The surface this binder covers is mostly helical, with small and nonpolar side chains lying among charged ones and an acidic loop running between two helices. It belongs to a DUF4404 family protein from a Betaproteobacteria bacterium, and the binder is an antibody Fv. All structures here are modeled, so read every effect on binding as a prediction rather than a measurement.

Target sequence: MSEPQNSASTGSERKVDLREVERLVTAIEDDLAKVRSGSADVQALRDEVDSLKQLLDSGATTHEPVHDRLRSLHGLLDTLVDDAIQGARYVAEIGRMLGM

Starting Fv: VH: EVQLQQSGPELVKPGASVKMSCKASGYNFNDFPLHWVKQKPGQGLEWIGYIFAKYNLIKYNEKFKGKATLTSDKSSSTAYMELSSLASEDSAVYYCARKTWEGVLAYWGQGTLVTVSA VL: NIMMTQSPSSLAVSAGEKVTMSCKSSQSLLDSDGNIIYLAWYQQKPGQSPKLLIYWASNRDSGVPDRFTGSGSGTDFTLTISSVQAEDLAVYYCHQYKRGTTFGGGTKLEIK

Computed backbone of the complex, before any changes:
């Protein structure tokens, strides 16, 4: 009661618009279809996008697992440098969704 | 509040190695990559690389491959950088830094001064 | 990669004067939708770590005095200090974060 949440992230419990998340996933998938690299960072991004897509398709829509996936995607997109992937745009978009 | 606390200054001889630390607090260490930046005395800022502990992803500026080695310890929320085969051009302040959600480097450690002296 | 060029490398002014300094990028820092500009300005006082002043080219970070103004778009950017104070003695860096991470060479501001 006297201390703020120990989590480093502010806004971690904000509810997100799942339709916006679905559009984000589709956009990232479209970019990834253009990437030929098998590098570890691209593969980690593919895996996280697949995980988020599977979560959304399941219909079990608690916000905490979606927030976790979005934080992971944000970190990966922020580090990735690839001409086919609009990383900086997606980073800004996810930050807005998480209430940053 | 996000804080990055770096280890103290190092005075080392040419040819030696040094390992410095950056302890993160006020956020989940796994959620953000941690960046390292070099600044020689009176000179500008030069990006060294990052470590993203959650995925064990490490990327280096090509200039620093073979010079810098990045590691981390998730349990203590601490990132490390080791500099090998030290020479006078390695004398600098080394910062760790983290980006905001908007992607800008806003959180900086206080820096670790490395002085390479014969 | 996107190269960043700052000018002048140094300047000296009296307190209360207005200063401007320039940052240029080798490629546009504007988002493909034209809404976001991936440029930041940092202040580094002697003996201190860099401090974020401005992000998205013109947005002041929390706690930054309103005498600091960022402007520009595309490839040409300006930091303006409307009435320089003694505590503004620092080197100022621009930073692009559209593609990777690149810093300008800095502009040293002296107060005299």
């Amino acid at each position: 009661m006297s201390e703020p949440q120990n989590s480093a992230s502010t806004g971690s419990e904000r509810k997100v618009d799942l339709r916006e998340v679905e559009r984000l996933v589709t956009a990232i998938e479209d970019d990834l279809a253009k990437v030929r690299s098998g590098s570890a960072d691209v593969q980690a991004l593919r895996d996280e996008v697949d995980s988020l897509k599977q979560l959304l398709d399941s219909g079990a829509t608690t916000h905490e697992p979606v927030h976790d996936r979005l934080r992971s995607l944000h970190g990966l997109l922020d580090t990735l440098v690839d001409d086919a992937i609009q990383g900086a745009r997606y980073v800004a978009e996810i930050g807005r969704m998480l209430g940053m | 509040e996000v804080q990055l606390q770096q280890s103290g200054p190092e005075l080392v001889k040419p040819g030696a190695s040094v390992k410095m630390s950056c302890k993160a607090s006020g956020y989940n260490f796994n959620d953000f990559p941690l960046h390292w930046v070099k600044q020689k005395p009176g000179q500008g800022l030069e990006w060294i690389g990052y470590i993203f502990a959650k995925y064990n992803l490490i990327k280096y500026n090509e200039k620093f491959k073979g010079k810098a080695t990045l590691t981390s310890d998730k349990s203590s929320s601490t990132a490390y950088m080791e500099l090998s085969s030290l020479a006078s051009e390695d004398s600098a302040v080394y910062y760790c830094a983290r980006k905001t959600w908007e992607g800008v480097l806003a959180y900086w450690g206080q820096g670790t001064l490395v002085t390479v002296s014969a | 990669n996107i190269m960043m060029t700052q000018s002048p490398s140094s300047l000296a002014v009296s307190a209360g004067e207005k200063v401007t300094m320039s940052c240029k990028s080798s490629q546009s820092l504007l988002d493909s939708d034209g809404n976001i500009i991936y440029l930041a300005w940092y202040q580094q006082k002697p003996g201190q770590s860099p401090k974020l002043l401005i992000y998205w080219a013109s947005n002041r970070d929390s706690g930054v005095p309103d005498r600091f103004t960022g402007s520009g778009s595309g490839t040409d950017f300006t930091l303006t200090i409307s009435s320089v104070q003694a505590e503004d003695l620092a080197v100022y860096y621009c930073h692009q974060y559209k593609r990777g991470t690149t810093f300008g060479g800095g502009t040293k501001l002296e107060i005299k």

The prefixes H: and L: mark the binder's heavy and light chains, and target residues carry no prefix. Numbering is sequential along each chain.

At the start, the heavy chain forms salt bridges from H:D31 to R71, H:K59 to D41 and H:K99 to D78, and lays the rings of H:Y50, H:F52, H:Y55 and H:W101 against the helices. The light chain pairs L:D33 with R89 and L:R99 with D83, while L:Y38 rests on A88.

In trial 1, if H:Y27V, L:D31E, L:Y97F and L:R99V are engineered into the starting design, the target is predicted to find it a far looser partner. The variant cannot be placed reliably, so only the old contacts offer clues. L:R99 had a salt bridge to D83, while the other three residues had little or no contact. Replacing that charge with valine is the likeliest cause, though it is not tested alone.

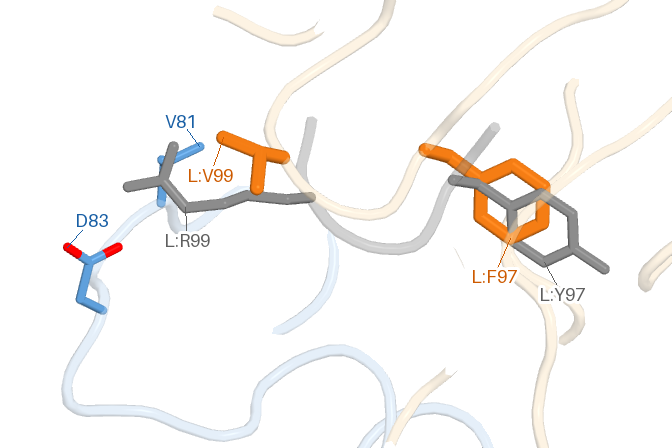
L:R99V and L:Y97F near V81 and D83, with old side chains in gray, new ones in orange and target residues in blue. Dashes in these pictures mark polar contacts in a single prediction; only those that persist from model to model count as bonds in the text.

If L:D33N and L:Y38F are made, as in trial 2, the binder is expected to bind worse. Both sit in CDR-L1. Neutral asparagine gives up the salt bridge and only grazes R89. Phenylalanine still covers A88 but lacks the hydroxyl that bonded to the backbone of A88 and R89. Either loss could contribute.

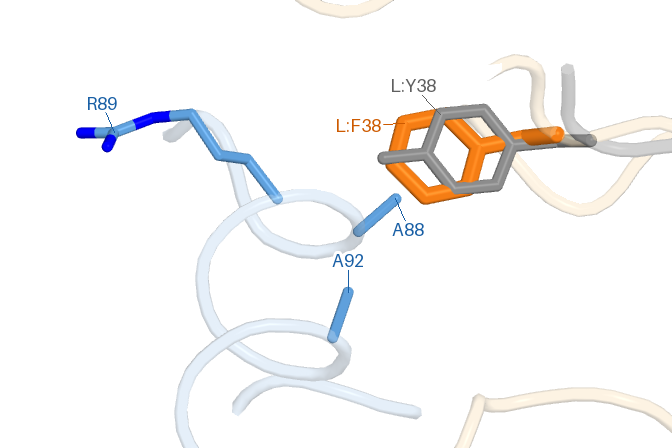
L:Y38F beside target residues A88, R89 and A92.

The H:D31N and L:D33Q variant of trial 3 engages the target far less strongly in the model than the current lead does. Each edit replaces an acid facing an arginine with a neutral amide. L:Q33 still lies against R89 and H:N31 brushes R71 and G75, but both salt bridges are gone, which suggests that polarity cannot stand in for charge here.

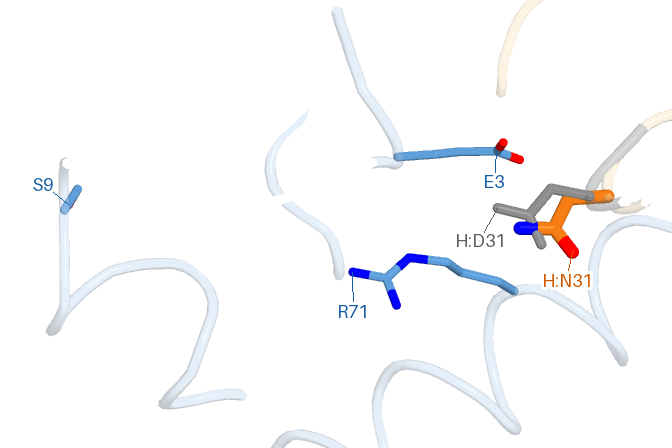
H:D31N with target residues R71, E3 and S9.

In trial 4, modeling suggests that with H:F52Y and H:Y55F the binder roughly retains its affinity. Within CDR-H2, H:Y52 keeps its place on G75 and L76 and adds a hydrogen bond to the S72 backbone. H:F55 loses hydrogen bonds to E48 and S72 but stays against both, and H:K54 gains a salt bridge to D68. Gains and losses may cancel, and the starting design remains the current lead.

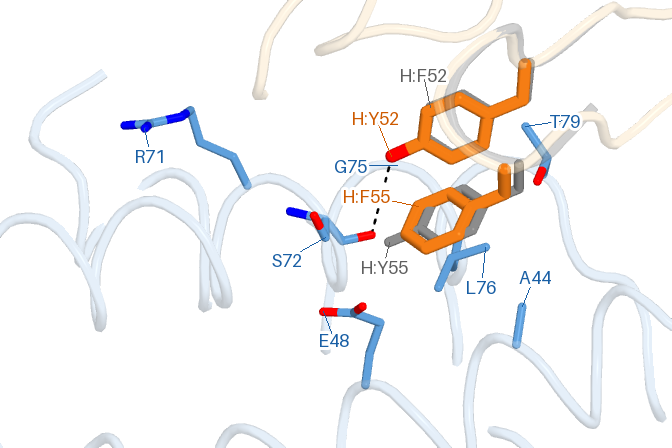
H:F52Y and H:Y55F among A44, E48, S72, G75 and L76.

With L:G34S and L:K98Y built in for trial 5, the target is predicted to find the binder a tighter partner. The CDR-L3 lysine hardly reached A88, whereas tyrosine lies against both Q86 and A88. L:S34 only skims R89, but L:D31 and L:D33 now press against that arginine, while L:S32 loses its hydrogen bond to Q86. The added packing plausibly explains the gain, and both edits are carried forward.

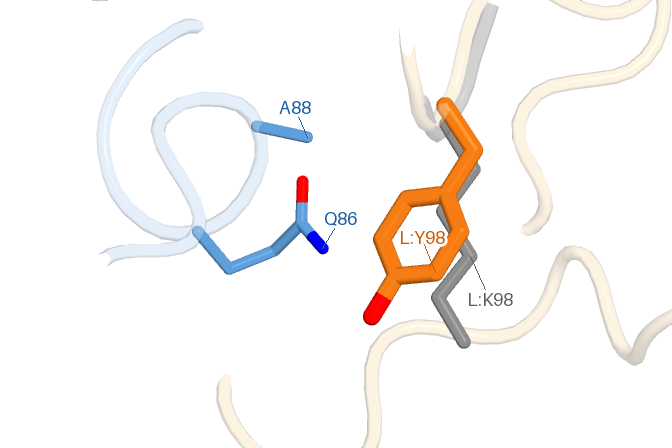
L:K98Y next to Q86 and A88.

Trial 6 makes H:D31N and H:F52Y, and the binder is expected to bind far worse than the current lead. H:Y52 covers G75 and L76 as phenylalanine did, but H:N31 loses the salt bridge to R71. Since H:F52Y was tolerated in trial 4, suspicion falls on the missing CDR-H1 acid.

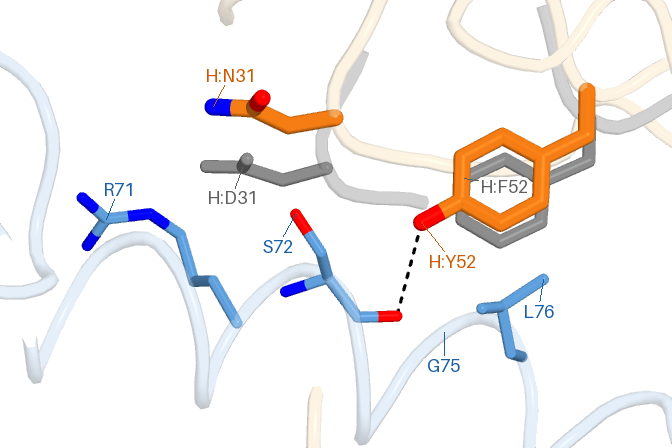
H:D31N and H:F52Y with R71, S72, G75 and L76.

The trial 7 variant, H:F52L with H:K99R, is computed to engage the target far less strongly. Arginine preserves the salt bridge to D78. Leucine contacts L76 and T79 but leaves G75, and contacts with S72, Q86 and R89 lapse elsewhere. A flat ring may cover the backbone exposed at a glycine better than branched leucine can, although the bulkier arginine could also be responsible.

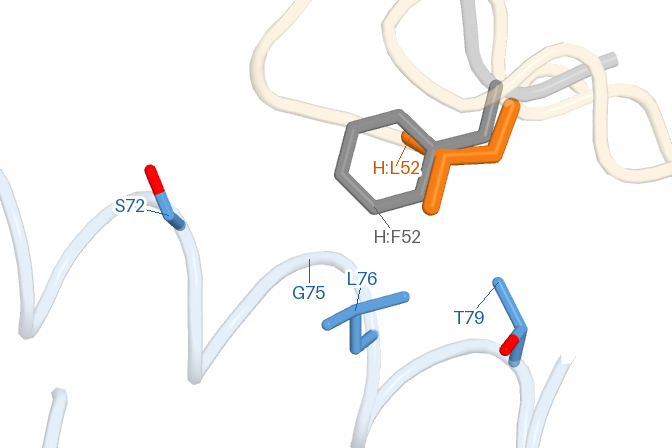
H:F52L beside S72, G75, L76 and T79.

For trial 8, modeling suggests that the binder loses affinity upon H:Y55R, L:Y38L, L:R99K and L:G100F. H:R55 forms a salt bridge with E48, L:L38 stays on A88, and L:F100 meets V81. L:K99 keeps the bridge to D83 but loses arginine's packing on V81 and its hydrogen bond to the D82 backbone. L:Y98 also slips off A88. These mixed changes single out no one edit.

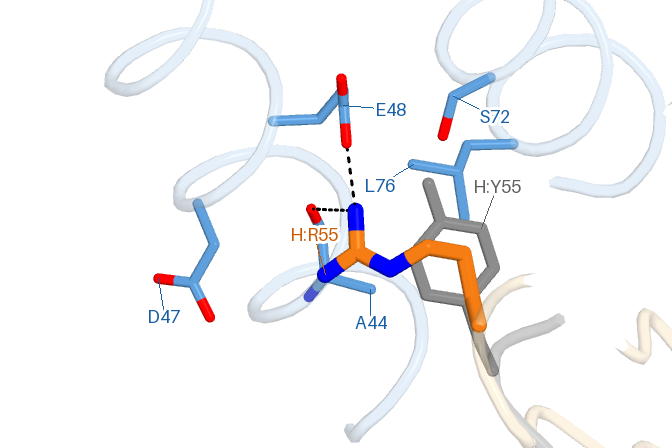
H:Y55R among A44, D47, E48, S72 and L76.

If H:G103Y and L:R99S are introduced, as in trial 9, the target is predicted to find the binder a much looser partner. Where glycine made little contact, the CDR-H3 tyrosine bonds to the backbone of H74 and D78 and also reaches L77, G87 and V91. However, L:S99 lets go of the loop from V81 to D83, and the pose shifts. The new contacts may fail to repay that loss, or the large ring may itself displace the binder.

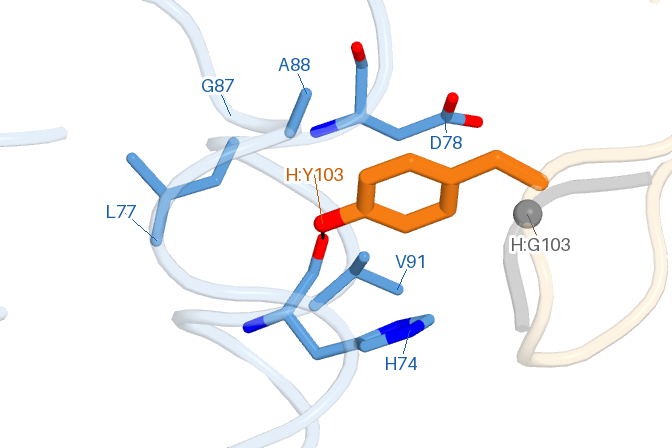
H:G103Y with H74, L77, D78, G87 and V91.

When L:Y38W and L:W56L are made in trial 10, the binder is expected to bind worse. L:W38 stays on A88 without tyrosine's hydrogen bond to its backbone, and the smaller L:L56 in CDR-L2 no longer reaches A92. The pose shifts here too, suggesting that this redistribution of bulk fits the helix poorly.

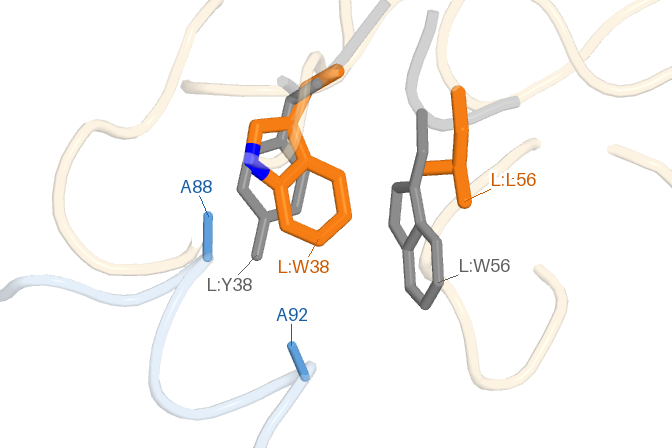
L:Y38W and L:W56L near A88 and A92.

The H:D31V and H:T100Q variant of trial 11 engages the target far less strongly in the model. Position H:100 only grazes H74 before and after, whereas valine at H:31 abandons the salt bridge to R71. Some contacts fade elsewhere, but the lost acid again seems the main cost.

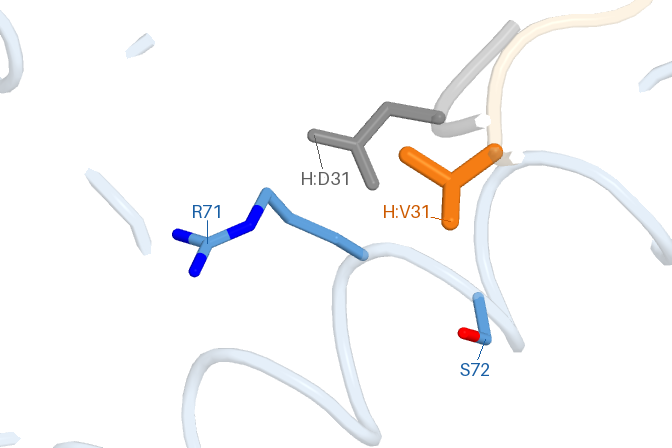
H:D31V beside R71 and S72.

In trial 12, modeling suggests that H:K54A, H:Y55F, L:D33Q and L:S34N together cost the binder a great deal of affinity. No dependable pose emerges, so the new contacts are unknown. The edits remove groups that hydrogen bonded to S72 and E48, along with the charge paired with R89. Weakening both chains' contacts at once may be too much.

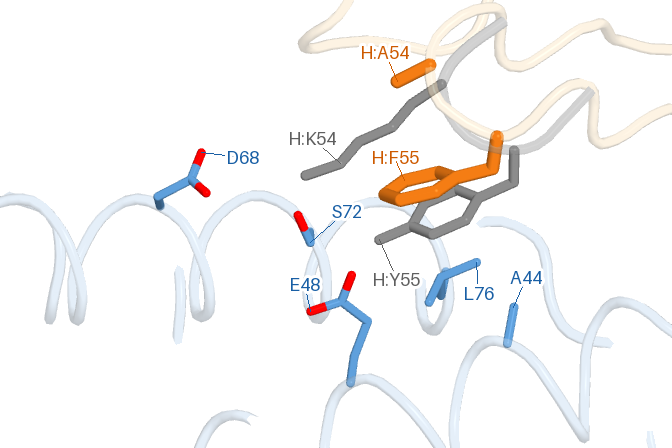
H:K54A and H:Y55F laid onto the earlier design's pose, near E48, D68, S72 and L76.

With H:D31Y, H:K54Y, L:D31S and L:S34G in trial 13, the target is predicted to find the binder a far looser partner. The new tyrosines hydrogen bond to D68 and R69, respectively, but the salt bridge to R71 disappears. Both edited light-chain positions lose touch with R89, and even the unedited L:D33 loses its bridge. Neutral hydrogen bonds appear a poor exchange for these charge pairs.

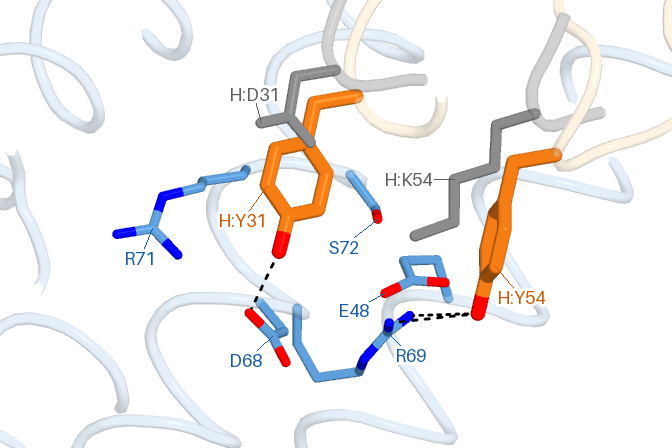
H:D31Y and H:K54Y with D68, R69, R71 and S72.

Trial 14 makes H:Y55W, H:T100N, H:E102I and L:R99H, and the binder is expected to bind far worse. Tryptophan keeps the packing at H:55 without the hydrogen bonds, and both CDR-H3 positions remain marginal contacts. Histidine, shorter than arginine and mostly neutral, only brushes the acidic loop and forms no bridge to D83. That probably matters most, given the earlier replacements of L:R99.

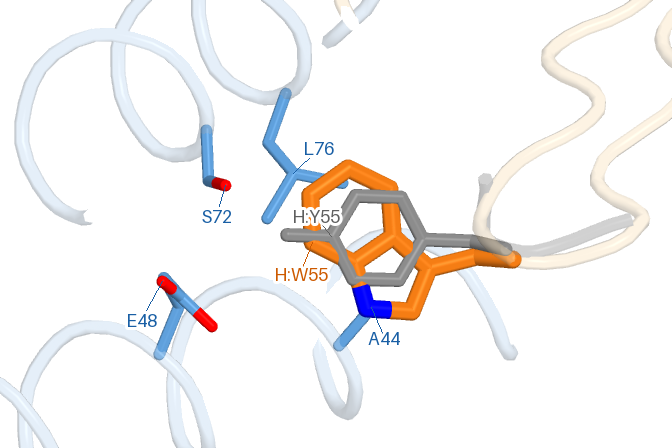
H:Y55W among A44, E48, S72 and L76.

The trial 15 variant, H:T100S with L:D33E, is computed to engage the target more strongly than the current lead. H:S100 grazes H74 as threonine did, and L:E33 keeps both the packing and the salt bridge with R89. Glutamate's extra reach might ease that pairing, but the unchanged contacts do not explain the gain. Both edits are carried forward.

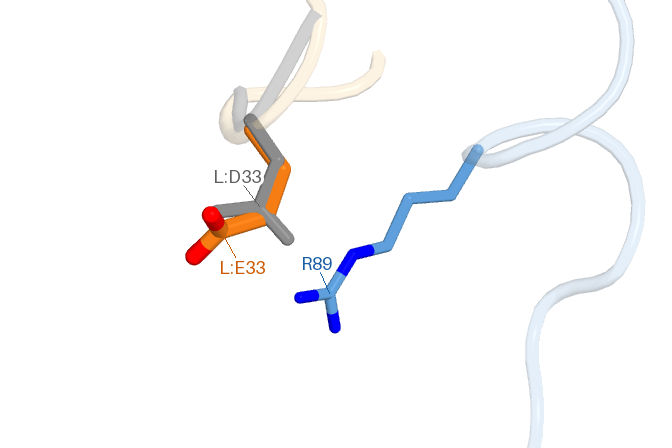
L:D33E next to R89.

In trial 16, modeling suggests that upon H:N30L, H:L34I, H:Y55F and L:Y38F the binder gains affinity. Neither H:30 nor H:34 makes steady contact before or after, so any effect there is presumably indirect. H:F55 gives up a hydrogen bond to E48 but lies against A44, E48, L76 and now S72. L:F38 likewise loses its hydrogen bond and stays on A88. The source of the gain is unclear, but both hydroxyls seem dispensable here, which hints that L:D33N was the costlier edit in trial 2. All four edits are kept.

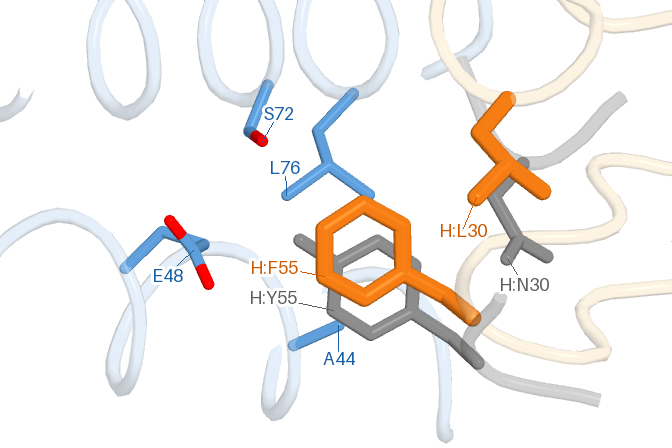
H:Y55F and H:N30L, shown with A44, E48, S72 and L76.

This design is the best overall and is predicted to bind far better than the start. It carries H:N30L, H:L34I, H:Y55F, H:T100S, L:D33E, L:G34S, L:Y38F and L:K98Y.

Final Fv: VH: EVQLQQSGPELVKPGASVKMSCKASGYNFLDFPIHWVKQKPGQGLEWIGYIFAKFNLIKYNEKFKGKATLTSDKSSSTAYMELSSLASEDSAVYYCARKSWEGVLAYWGQGTLVTVSA VL: NIMMTQSPSSLAVSAGEKVTMSCKSSQSLLDSESNIIFLAWYQQKPGQSPKLLIYWASNRDSGVPDRFTGSGSGTDFTLTISSVQAEDLAVYYCHQYYRGTTFGGGTKLEIK

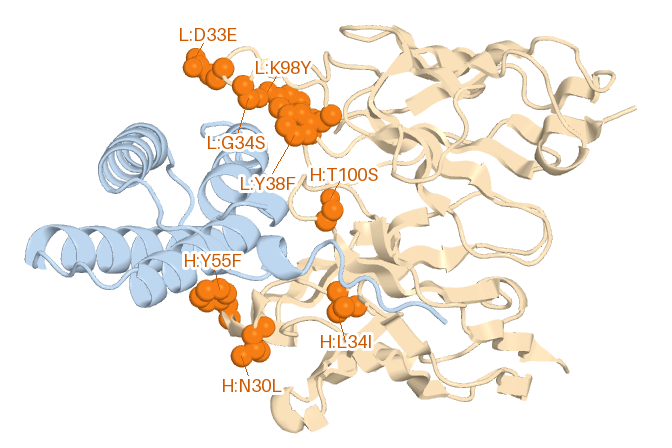
The whole final complex, with the target in pale blue, the binder in pale orange and side chains that differ from the start as orange spheres.

Against this target, the predictions favor matched charges: aspartate at H:31 for R71, arginine at L:99 for the loop from V81 to D83, and an acid at L:33 beside R89, although the final model shows that last pair packing without a salt bridge. They also favor rings over the helices: phenylalanine at H:52, phenylalanine or tyrosine at H:55 and L:38, tryptophan at L:56 and tyrosine at L:98. H:K99 keeps its bridge to D78, and H:Y50, H:K59 and H:W101 also carry the interface, though these three are never varied.

Because edits always come in groups, each preference is an inference. The predictions argue against neutralizing H:31, L:33 or L:99, even when new contacts are on offer, and against replacing the contacting rings with leucine or the contacting tyrosines with tryptophan. They favor keeping the charges and adding packing around them.